The target was a bacterial MOSC domain-containing protein.

Target sequence: MADLYLYPVEAGGRTGPVRLGWGCPCTKDRSVDEGWDGYPLLERAMMPGERRRLGFVFLCREEAAQALGATDRFYLWEGRWIGEAAVVR

Starting minibinder sequence: DLREELIKALEEFLEKYAKFLSKEEKESIKELIEALKKGGINEEVMDIVKKTGKLIAKKLFNNAPENEEEQEWIDDIYTILFYIIMAYLNQ

The predicted pose of the binder on its target:
């Protein structure tokens, strides 16, 4: 479970909504060295600027857990920083 | 049948977006199609999904999408891989 925040357009986020099946690389910090493909489990489209608590499915779950498990949040990258997710424990 | 729909989606994806894909990326997607045809949604397929996803993620780190067309193909391949992942997890 994570609290997903998609940055609004004025903060440099994505210009349009994300939809069911959308995913992107997730990173442990705001560096672009490497990321792990994560998919927020959306039930409906999500607009930039929205916040939602939802589950994530990672393509390489064990690698993502090792890489992202050291922090309480991770970041979403689509050629720019489009959001962040706070891990709910 | 979901497997046949996923195969068709991947084939259409290759046809539509070939110009955005490297040789390695195209070969990985073709490998995924053949694995789906051969054995269904199994662990071999998931290994190839992981390989394909890593190639696409690396491309995003090196090349931000600069227009709507580039965003569309990225959204499409991520969505196709998502449905394969979910189909595998729900078996």
């Amino acid at each position: 479970m994570a609290d997903l925040y998609l940055y609004p357009v004025e903060a440099g986020g994505r210009t349009g909504p994300v939809r069911l099946g959308w995913g992107c690389p997730c990173t442990k910090d705001r560096s672009v060295d490497e990321g792990w493909d994560g998919y927020p489990l959306l039930e409906r489209a999500m607009m930039p600027g929205e916040r939602r608590r939802l589950g994530f499915v990672f393509l390489c779950r064990e690698e993502a857990a090792q890489a992202l498990g050291a922090t309480d949040r991770f970041y979403l990258w689509e050629g720019r920083w489009i959001g962040e997710a706070a891990v709910v424990r | 049948d979901l497997r046949e729909e996923l195969i068709k989606a991947l084939e259409e994806f290759l046809e539509k977006y070939a110009k955005f894909l490297s040789k390695e990326e195209k070969e990985s997607i073709k490998e995924l199609i053949e694995a789906l045809k051969k054995g269904g949604i199994n662990e071999e397929v998931m290994d190839i999904v992981k390989k394909t996803g890593k190639l696409i993620a690396k491309k995003l780190f090196n090349n931000a999408p600069e227009n709507e067309e580039e965003q569309e193909w990225i959204d499409d391949i991520y969505t196709i891989l998502f449905y394969i992942i979910m189909a595998y997890l729900n078996q």

All structures and changes in binding described here were computed, and none was measured.

The first design made the replacement E44->R in helix 3 of the binder, and predicted binding was essentially unchanged. Neither side chain kept up a contact with the target, which probably explained why reversing the charge mattered so little. The starting minibinder remained the parent sequence, the basis for further designs and comparisons.

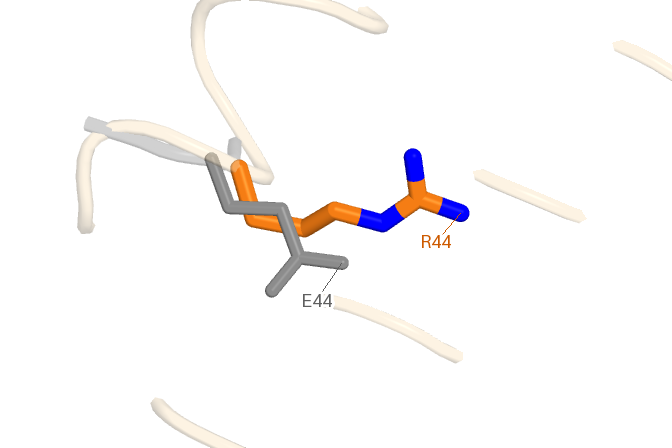
E44->R, with the old side chain in gray and the new one in orange; target residues, blue in close-ups, were too distant to be drawn here. In every panel, a dashed line is a polar contact in that particular model; only those that persist from model to model count as bonds in the text.

With A64->Y, P65->H, Q71->R and L81->F together, computed binding stayed about level. In the binder's loop, Y64 reached target E78 as well as G79, while H65 and F81 made little or no contact. R71 lost the glutamine's hydrogen bond to target E78 and brought positive charge near target R14 and R80. Binder V49 gained contact with target L59, but binder D75 and T79 lost their links to target R14 and G21. Gains and losses may have cancelled, and none of the replacements was kept.

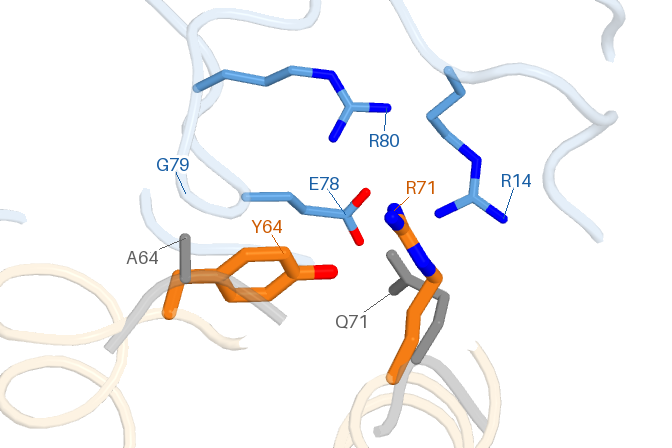
Q71->R and A64->Y with target R14, E78, G79 and R80.

F61->M in helix 3 left the modelled interaction about as strong as before. The phenylalanine had rested against target P25, T27, V32, E34, G35 and W77, and methionine reached all of these except E34. A long, flexible nonpolar side chain thus seemed able to stand in for the ring. The parent sequence kept F61.

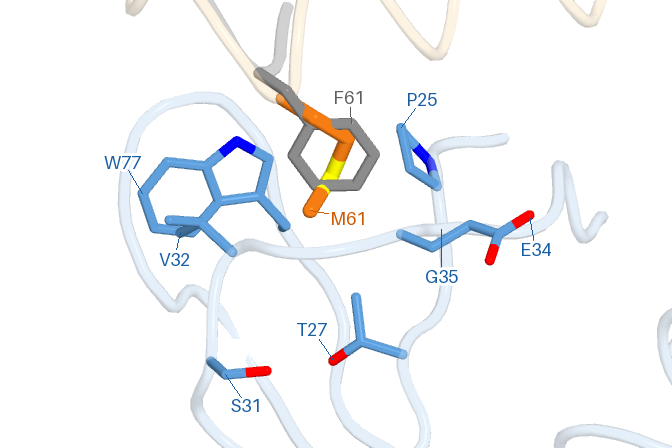
F61->M among target P25, T27, V32, E34, G35 and W77.

Pairing F61->S with Q71->R made predicted binding far weaker, and the binder could no longer be placed reliably on the target. Q71->R had been tolerated in an earlier combination, so the likelier cause was the small, polar serine, which could not cover the surface around target P25, V32 and W77. The design did not separate the two effects and was discarded.

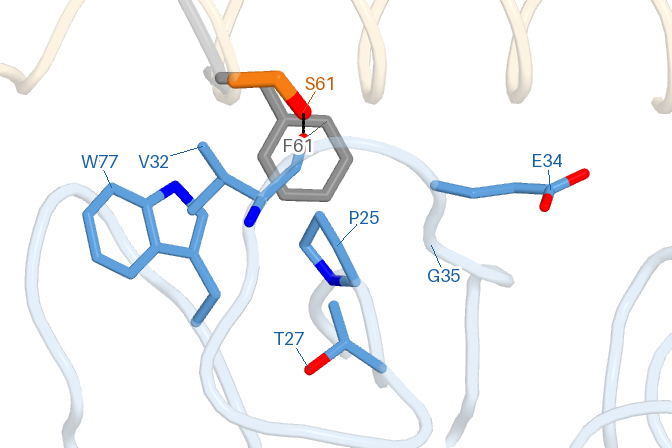
F61->S with target P25, T27, V32, E34, G35 and W77.

Computed binding went down for the design combining V49->I, F61->L, F82->M and L89->W. Binder I49 settled against target L59, and W89 against target V57 and R61. However, L61 lacked the ring's contacts with target T27 and G35, M82 no longer reached target L41, and binder T79 lost its hydrogen bond to the backbone of target G21. Giving up the phenylalanines may have cost more than the new packing returned. The parent sequence was retained.

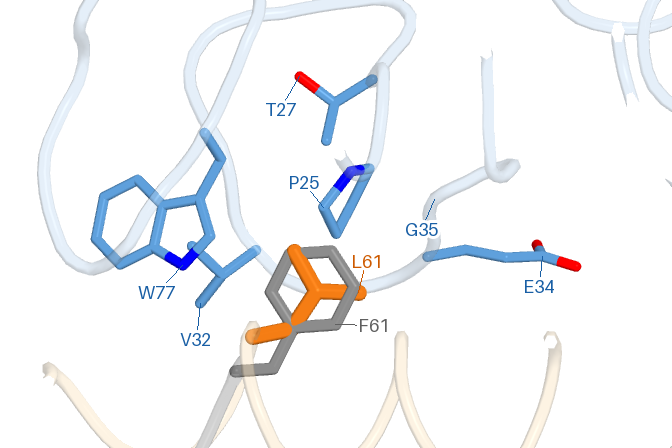
F61->L beside target P25, T27, V32, E34, G35 and W77.

The single replacement D75->A in helix 4 weakened the modelled interaction. The aspartate had formed a salt bridge with target R14, whereas alanine made no lasting contact, and nearby binder T79 also stopped packing against target G21. The salt bridge appeared to outweigh any repulsion between the aspartate and target E78, and D75 stayed.

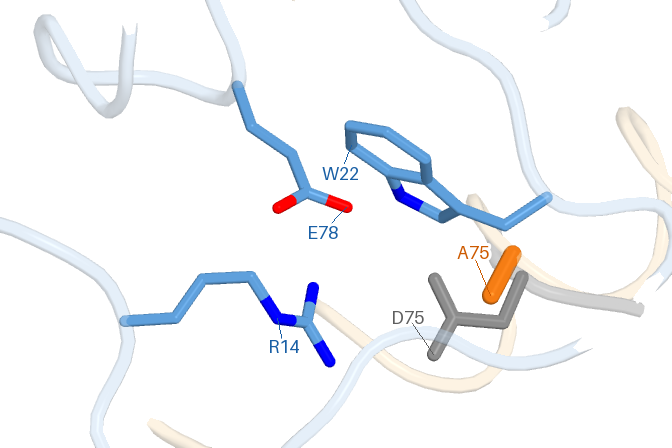
D75->A with target R14, W22 and E78.

When K50->I was combined with Y78->L, computed binding fell sharply, and no dependable model of the complex emerged. In the parent sequence, K50 lay against target L59 and C60. Y78, in helix 4, fitted against target G23, C24, D37 and Y39, with a hydrogen bond to D37 and a backbone hydrogen bond to Y39. Leucine lacks both the ring and the hydroxyl, a plausible reason for the decline, although K50->I could have contributed. Neither was carried forward.

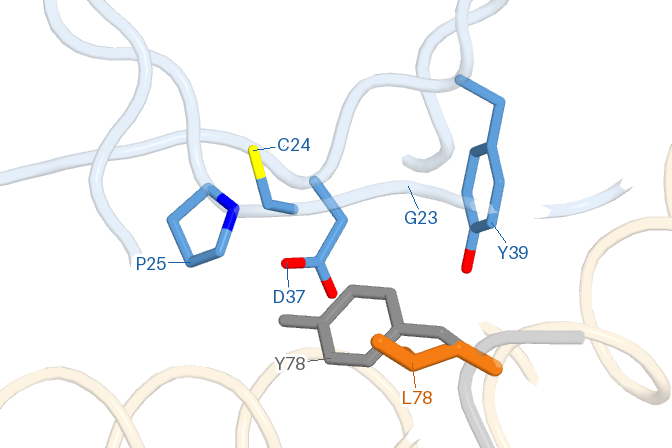
Y78->L with target G23, C24, P25, D37 and Y39.

A design with A57->R and Y78->L also gave much weaker predicted binding, leaving the binder's position uncertain. A57 had only grazed target P25 and D37, and an arginine there may have been too bulky despite the nearby negative charge. Since this design shared Y78->L with the previous one, loss of the tyrosine was the simplest common explanation. The parent sequence stood.

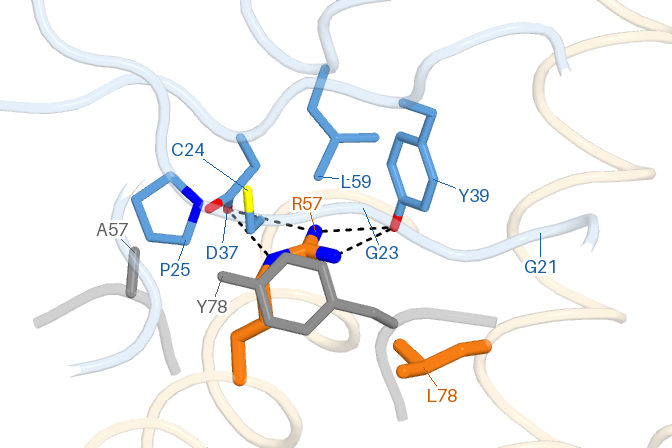
Y78->L and A57->R with target G21, G23, C24, P25, D37, Y39 and L59.

F61->Y, Y78->F, Y83->M and I85->F together made the modelled interaction far weaker. No trustworthy arrangement was obtained, so the new contacts could not be read. The design added a hydroxyl at the largely nonpolar patch around target P25 and W77, removed one near target D37, and enlarged the side chain facing target Y39 and L59. Any of these might have been responsible, while binder Y83 had only skimmed target L20. The design was dropped.

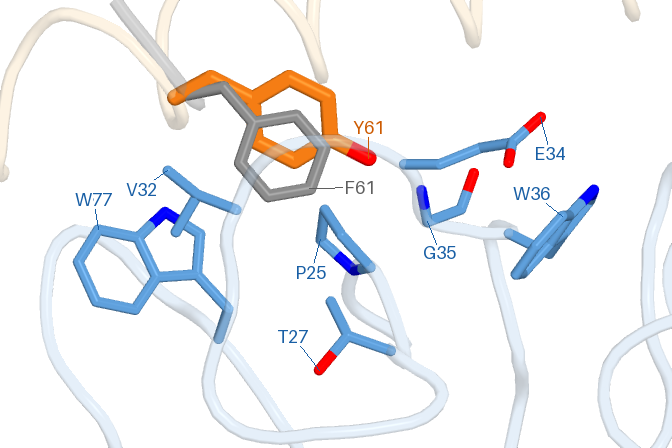
F61->Y among target P25, T27, V32, E34, G35, W36 and W77.

With A57->S and L89->R, computed binding went up. S57, like the alanine, made only slight contact with target P25 and D37. Near the end of helix 4, where L89 had merely brushed target V57, R89 donated hydrogen bonds to the backbone of target F58 and L59, and binder M86 came to rest on target V57. Arginine's reach and polar tip probably accounted for the gain, despite the like charge of target R61 nearby. This design became the parent sequence.

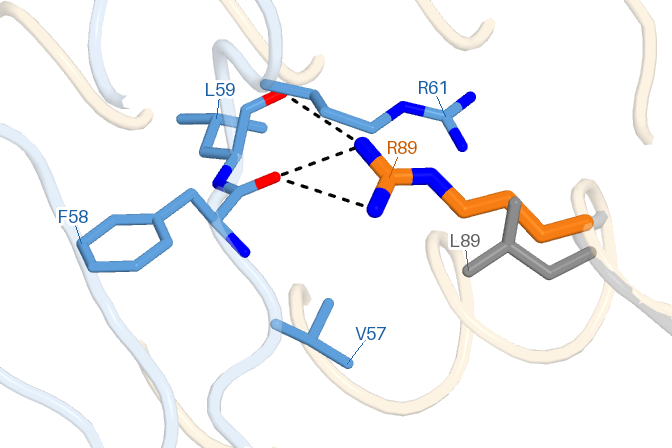
L89->R with target V57, F58, L59 and R61.

The next design carried K50->L, P65->N, Y78->T and R89->E, and its predicted binding was far weaker. The complex could not be modelled with confidence. Threonine was presumably too short to fill the tyrosine's place by target D37 and Y39, and glutamate could not donate the arginine's hydrogen bonds. The packing of binder K50 against target L59 and C60 was also at stake, so the loss could not be assigned to one position. All four were set aside.

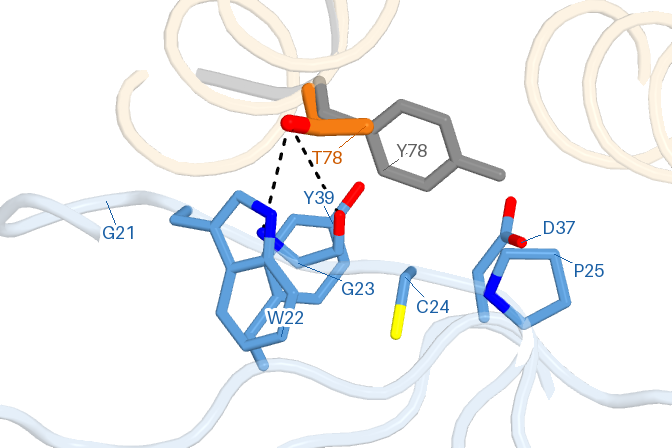
Y78->T with target G21, W22, G23, C24, P25, D37 and Y39.

The modelled interaction got stronger with A18->G, G53->S, K58->G and E66->K. Binder positions 18, 58 and 66 had no persistent contact before or after. In helix 3, however, S53 formed a hydrogen bond with target D37, which the glycine had scarcely reached. Binder L60 gained backbone hydrogen bonds to target W77 and G79, and binder E72 formed a salt bridge with target R19, while binder Y78 lost contact with target P25. The serine hydroxyl offered the most direct explanation, though it was not tested alone. All four replacements entered the parent sequence.

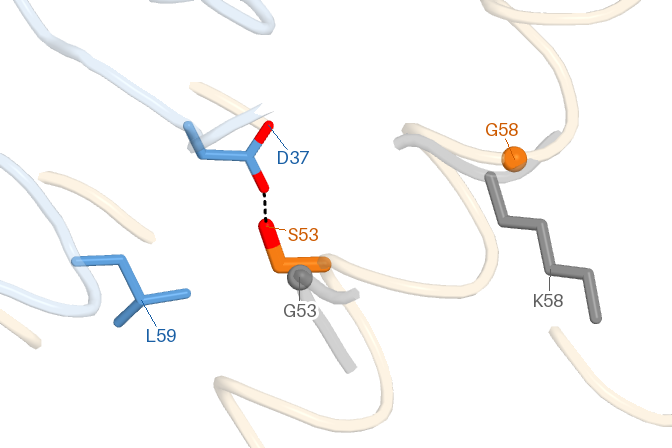
G53->S and K58->G with target D37 and L59.

R89->E on its own lowered computed binding. The hydrogen bonds to the backbone of target F58 and L59 disappeared, and the glutamate made only marginal contact with target R61. Donating to the backbone therefore seemed more valuable here than complementing the neighbouring positive charge. R89 was retained.

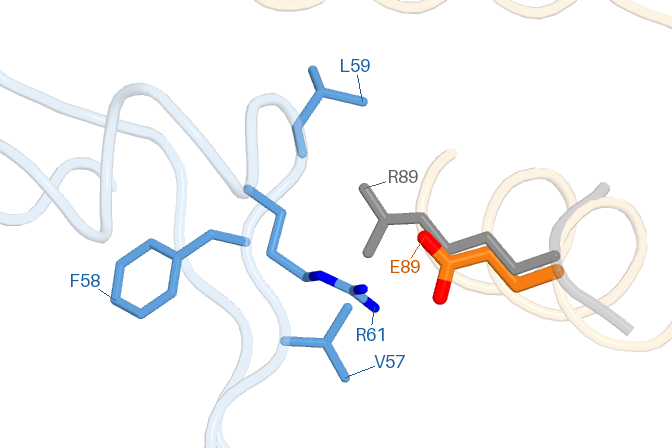
R89->E beside target V57, F58, L59 and R61.

For G18->P with R89->L, predicted binding was weaker. Restoring leucine exchanged the arginine's hydrogen bonds for a glancing contact with target V57. The links from binder L60 to target W77 and from binder E72 to target R19 were also lost. This fitted a preference for arginine at position 89, although P18, which did not engage the target, might have disturbed helix 1. Neither replacement was adopted.

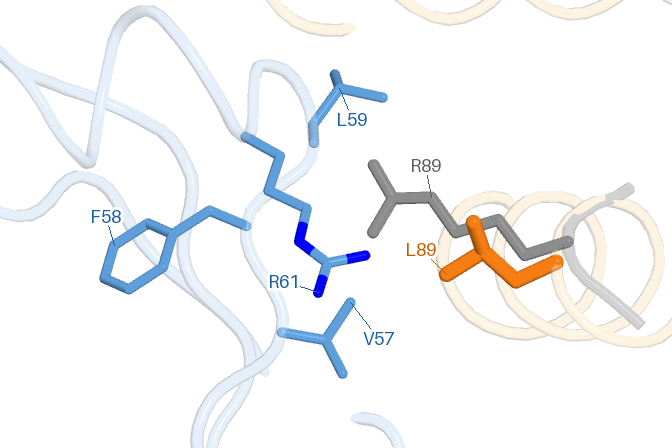
R89->L with target V57, F58, L59 and R61.

Combining S53->H, E72->K, F82->V and R89->Y sent computed binding steeply down, with no reliable placement of the binder. Histidine may have crowded target D37, lysine put a positive charge where glutamate had paired with target R19, and valine offered less surface to target G21, Y39 and L41. Tyrosine was also unlikely to reproduce the arginine's hydrogen bonds. The individual effects could not be separated, and the parent sequence was unchanged.

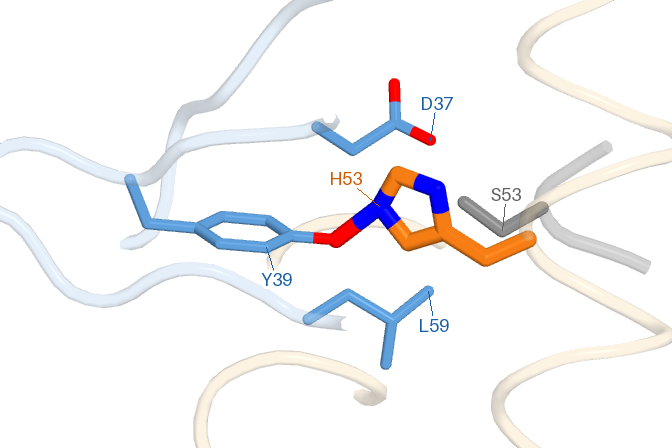
S53->H with target D37, Y39 and L59.

N63->H, in the loop between helices 3 and 4, strengthened predicted binding. Both side chains made only faint contact with target G79. Elsewhere, binder F61 gained contact with target T27, while binder E72 lost its salt bridge to target R19. These shifts did not clearly explain the improvement. The design became the parent sequence.

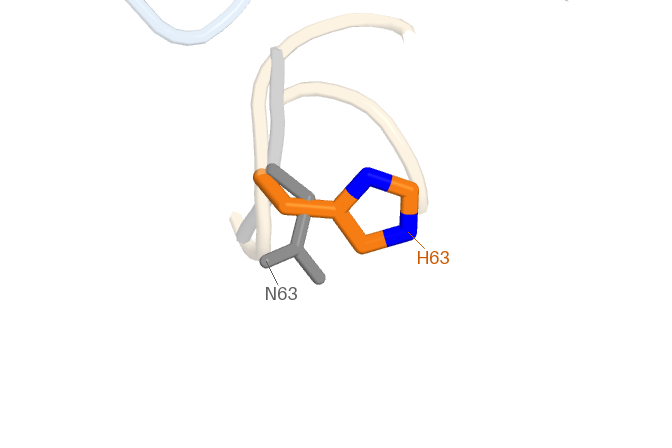
N63->H, with no target residue near enough to be drawn.

S28->A and A87->G made no appreciable difference to the modelled interaction. These positions, in helices 2 and 4, did not engage the target in either form, and the replacements were not kept.

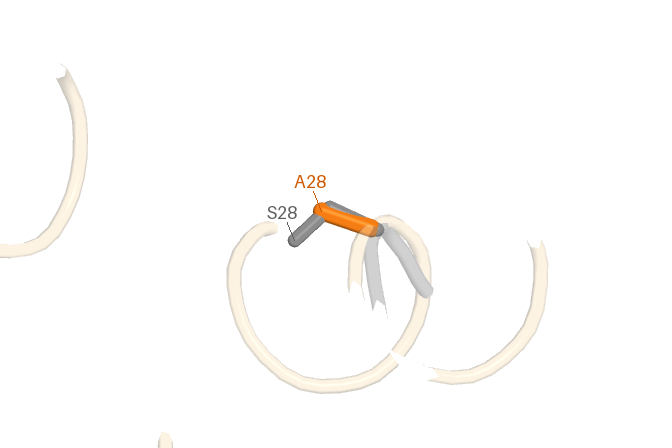
S28->A, with no target residue within drawing range.

After K16->R in helix 1 and V45->A in helix 3, computed binding held roughly steady. Neither the old nor the new side chains had a regular partner on the target, and the parent sequence stayed as it was.

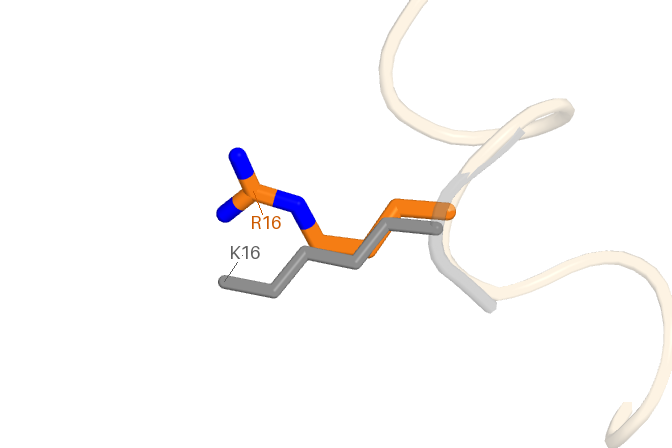
K16->R, with the target too far away to be shown.

E4->D left predicted binding much the same. It shortened an acidic side chain in helix 1 that had no sustained contact with the target, and it was not carried forward.

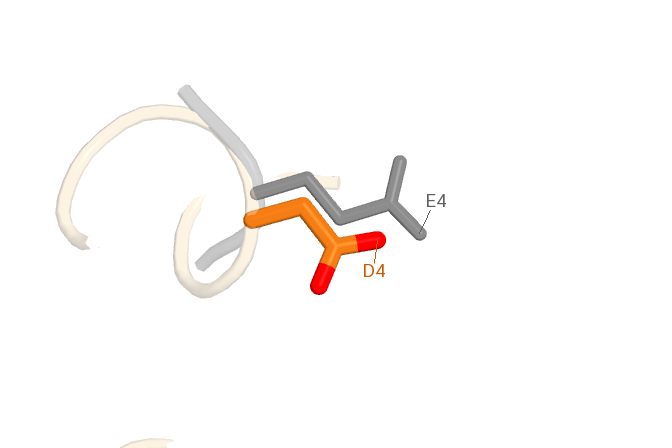
E4->D, with no target residue close enough to appear.

The best design overall was the parent sequence established by N63->H, which also carried A18->G, G53->S, A57->S, K58->G, E66->K and L89->R. Its predicted binding was far stronger than that of the starting minibinder, and its interface was modelled with confidence.

Final sequence: DLREELIKALEEFLEKYGKFLSKEEKESIKELIEALKKGGINEEVMDIVKKTSKLISGKLFNHAPKNEEEQEWIDDIYTILFYIIMAYRNQ

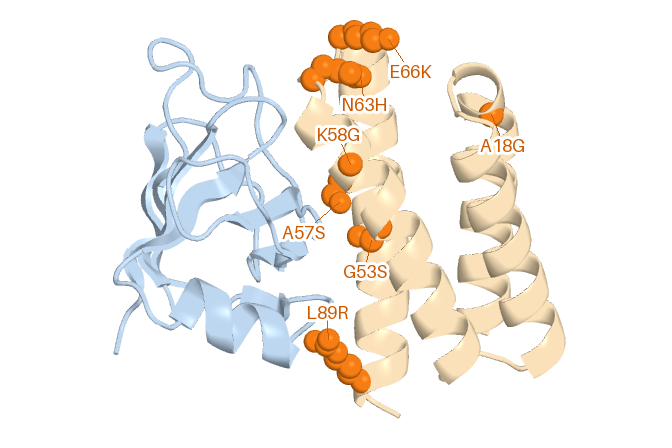
The whole final complex, with the target in pale blue, the binder in pale orange and the side chains that differ from the start as orange spheres.

Taken together, the predictions favored a binder that presented large aromatic and nonpolar side chains from helices 3 and 4. Binder Y78 combined packing with hydrogen bonds at target D37 and Y39. Every design that replaced it had far weaker computed binding, although each also held other replacements. Position 61 suited phenylalanine or methionine against target P25, T27, V32, G35 and W77. Binder F82 covered target G21, Y39 and L41, binder V49, K50 and I85 gathered around target L59, and binder L60 and M86 extended the packing to either side.

Around this core, the predictions favored aspartate at binder position 75 for a salt bridge with target R14, and arginine at 89 for hydrogen bonds to the backbone of target F58 and L59. A small donor such as serine at 53, facing target D37, probably helped, and histidine at 63 was favored for reasons that remained unclear. Designs that changed only positions without target contacts left computed binding about the same. The clearest things to avoid were alanine at 75 and glutamate at 89, each of which weakened the modelled interaction by itself. On the less direct evidence of combined replacements, the predictions also disfavored losing Y78, shrinking F82, and placing serine, leucine or tyrosine at position 61.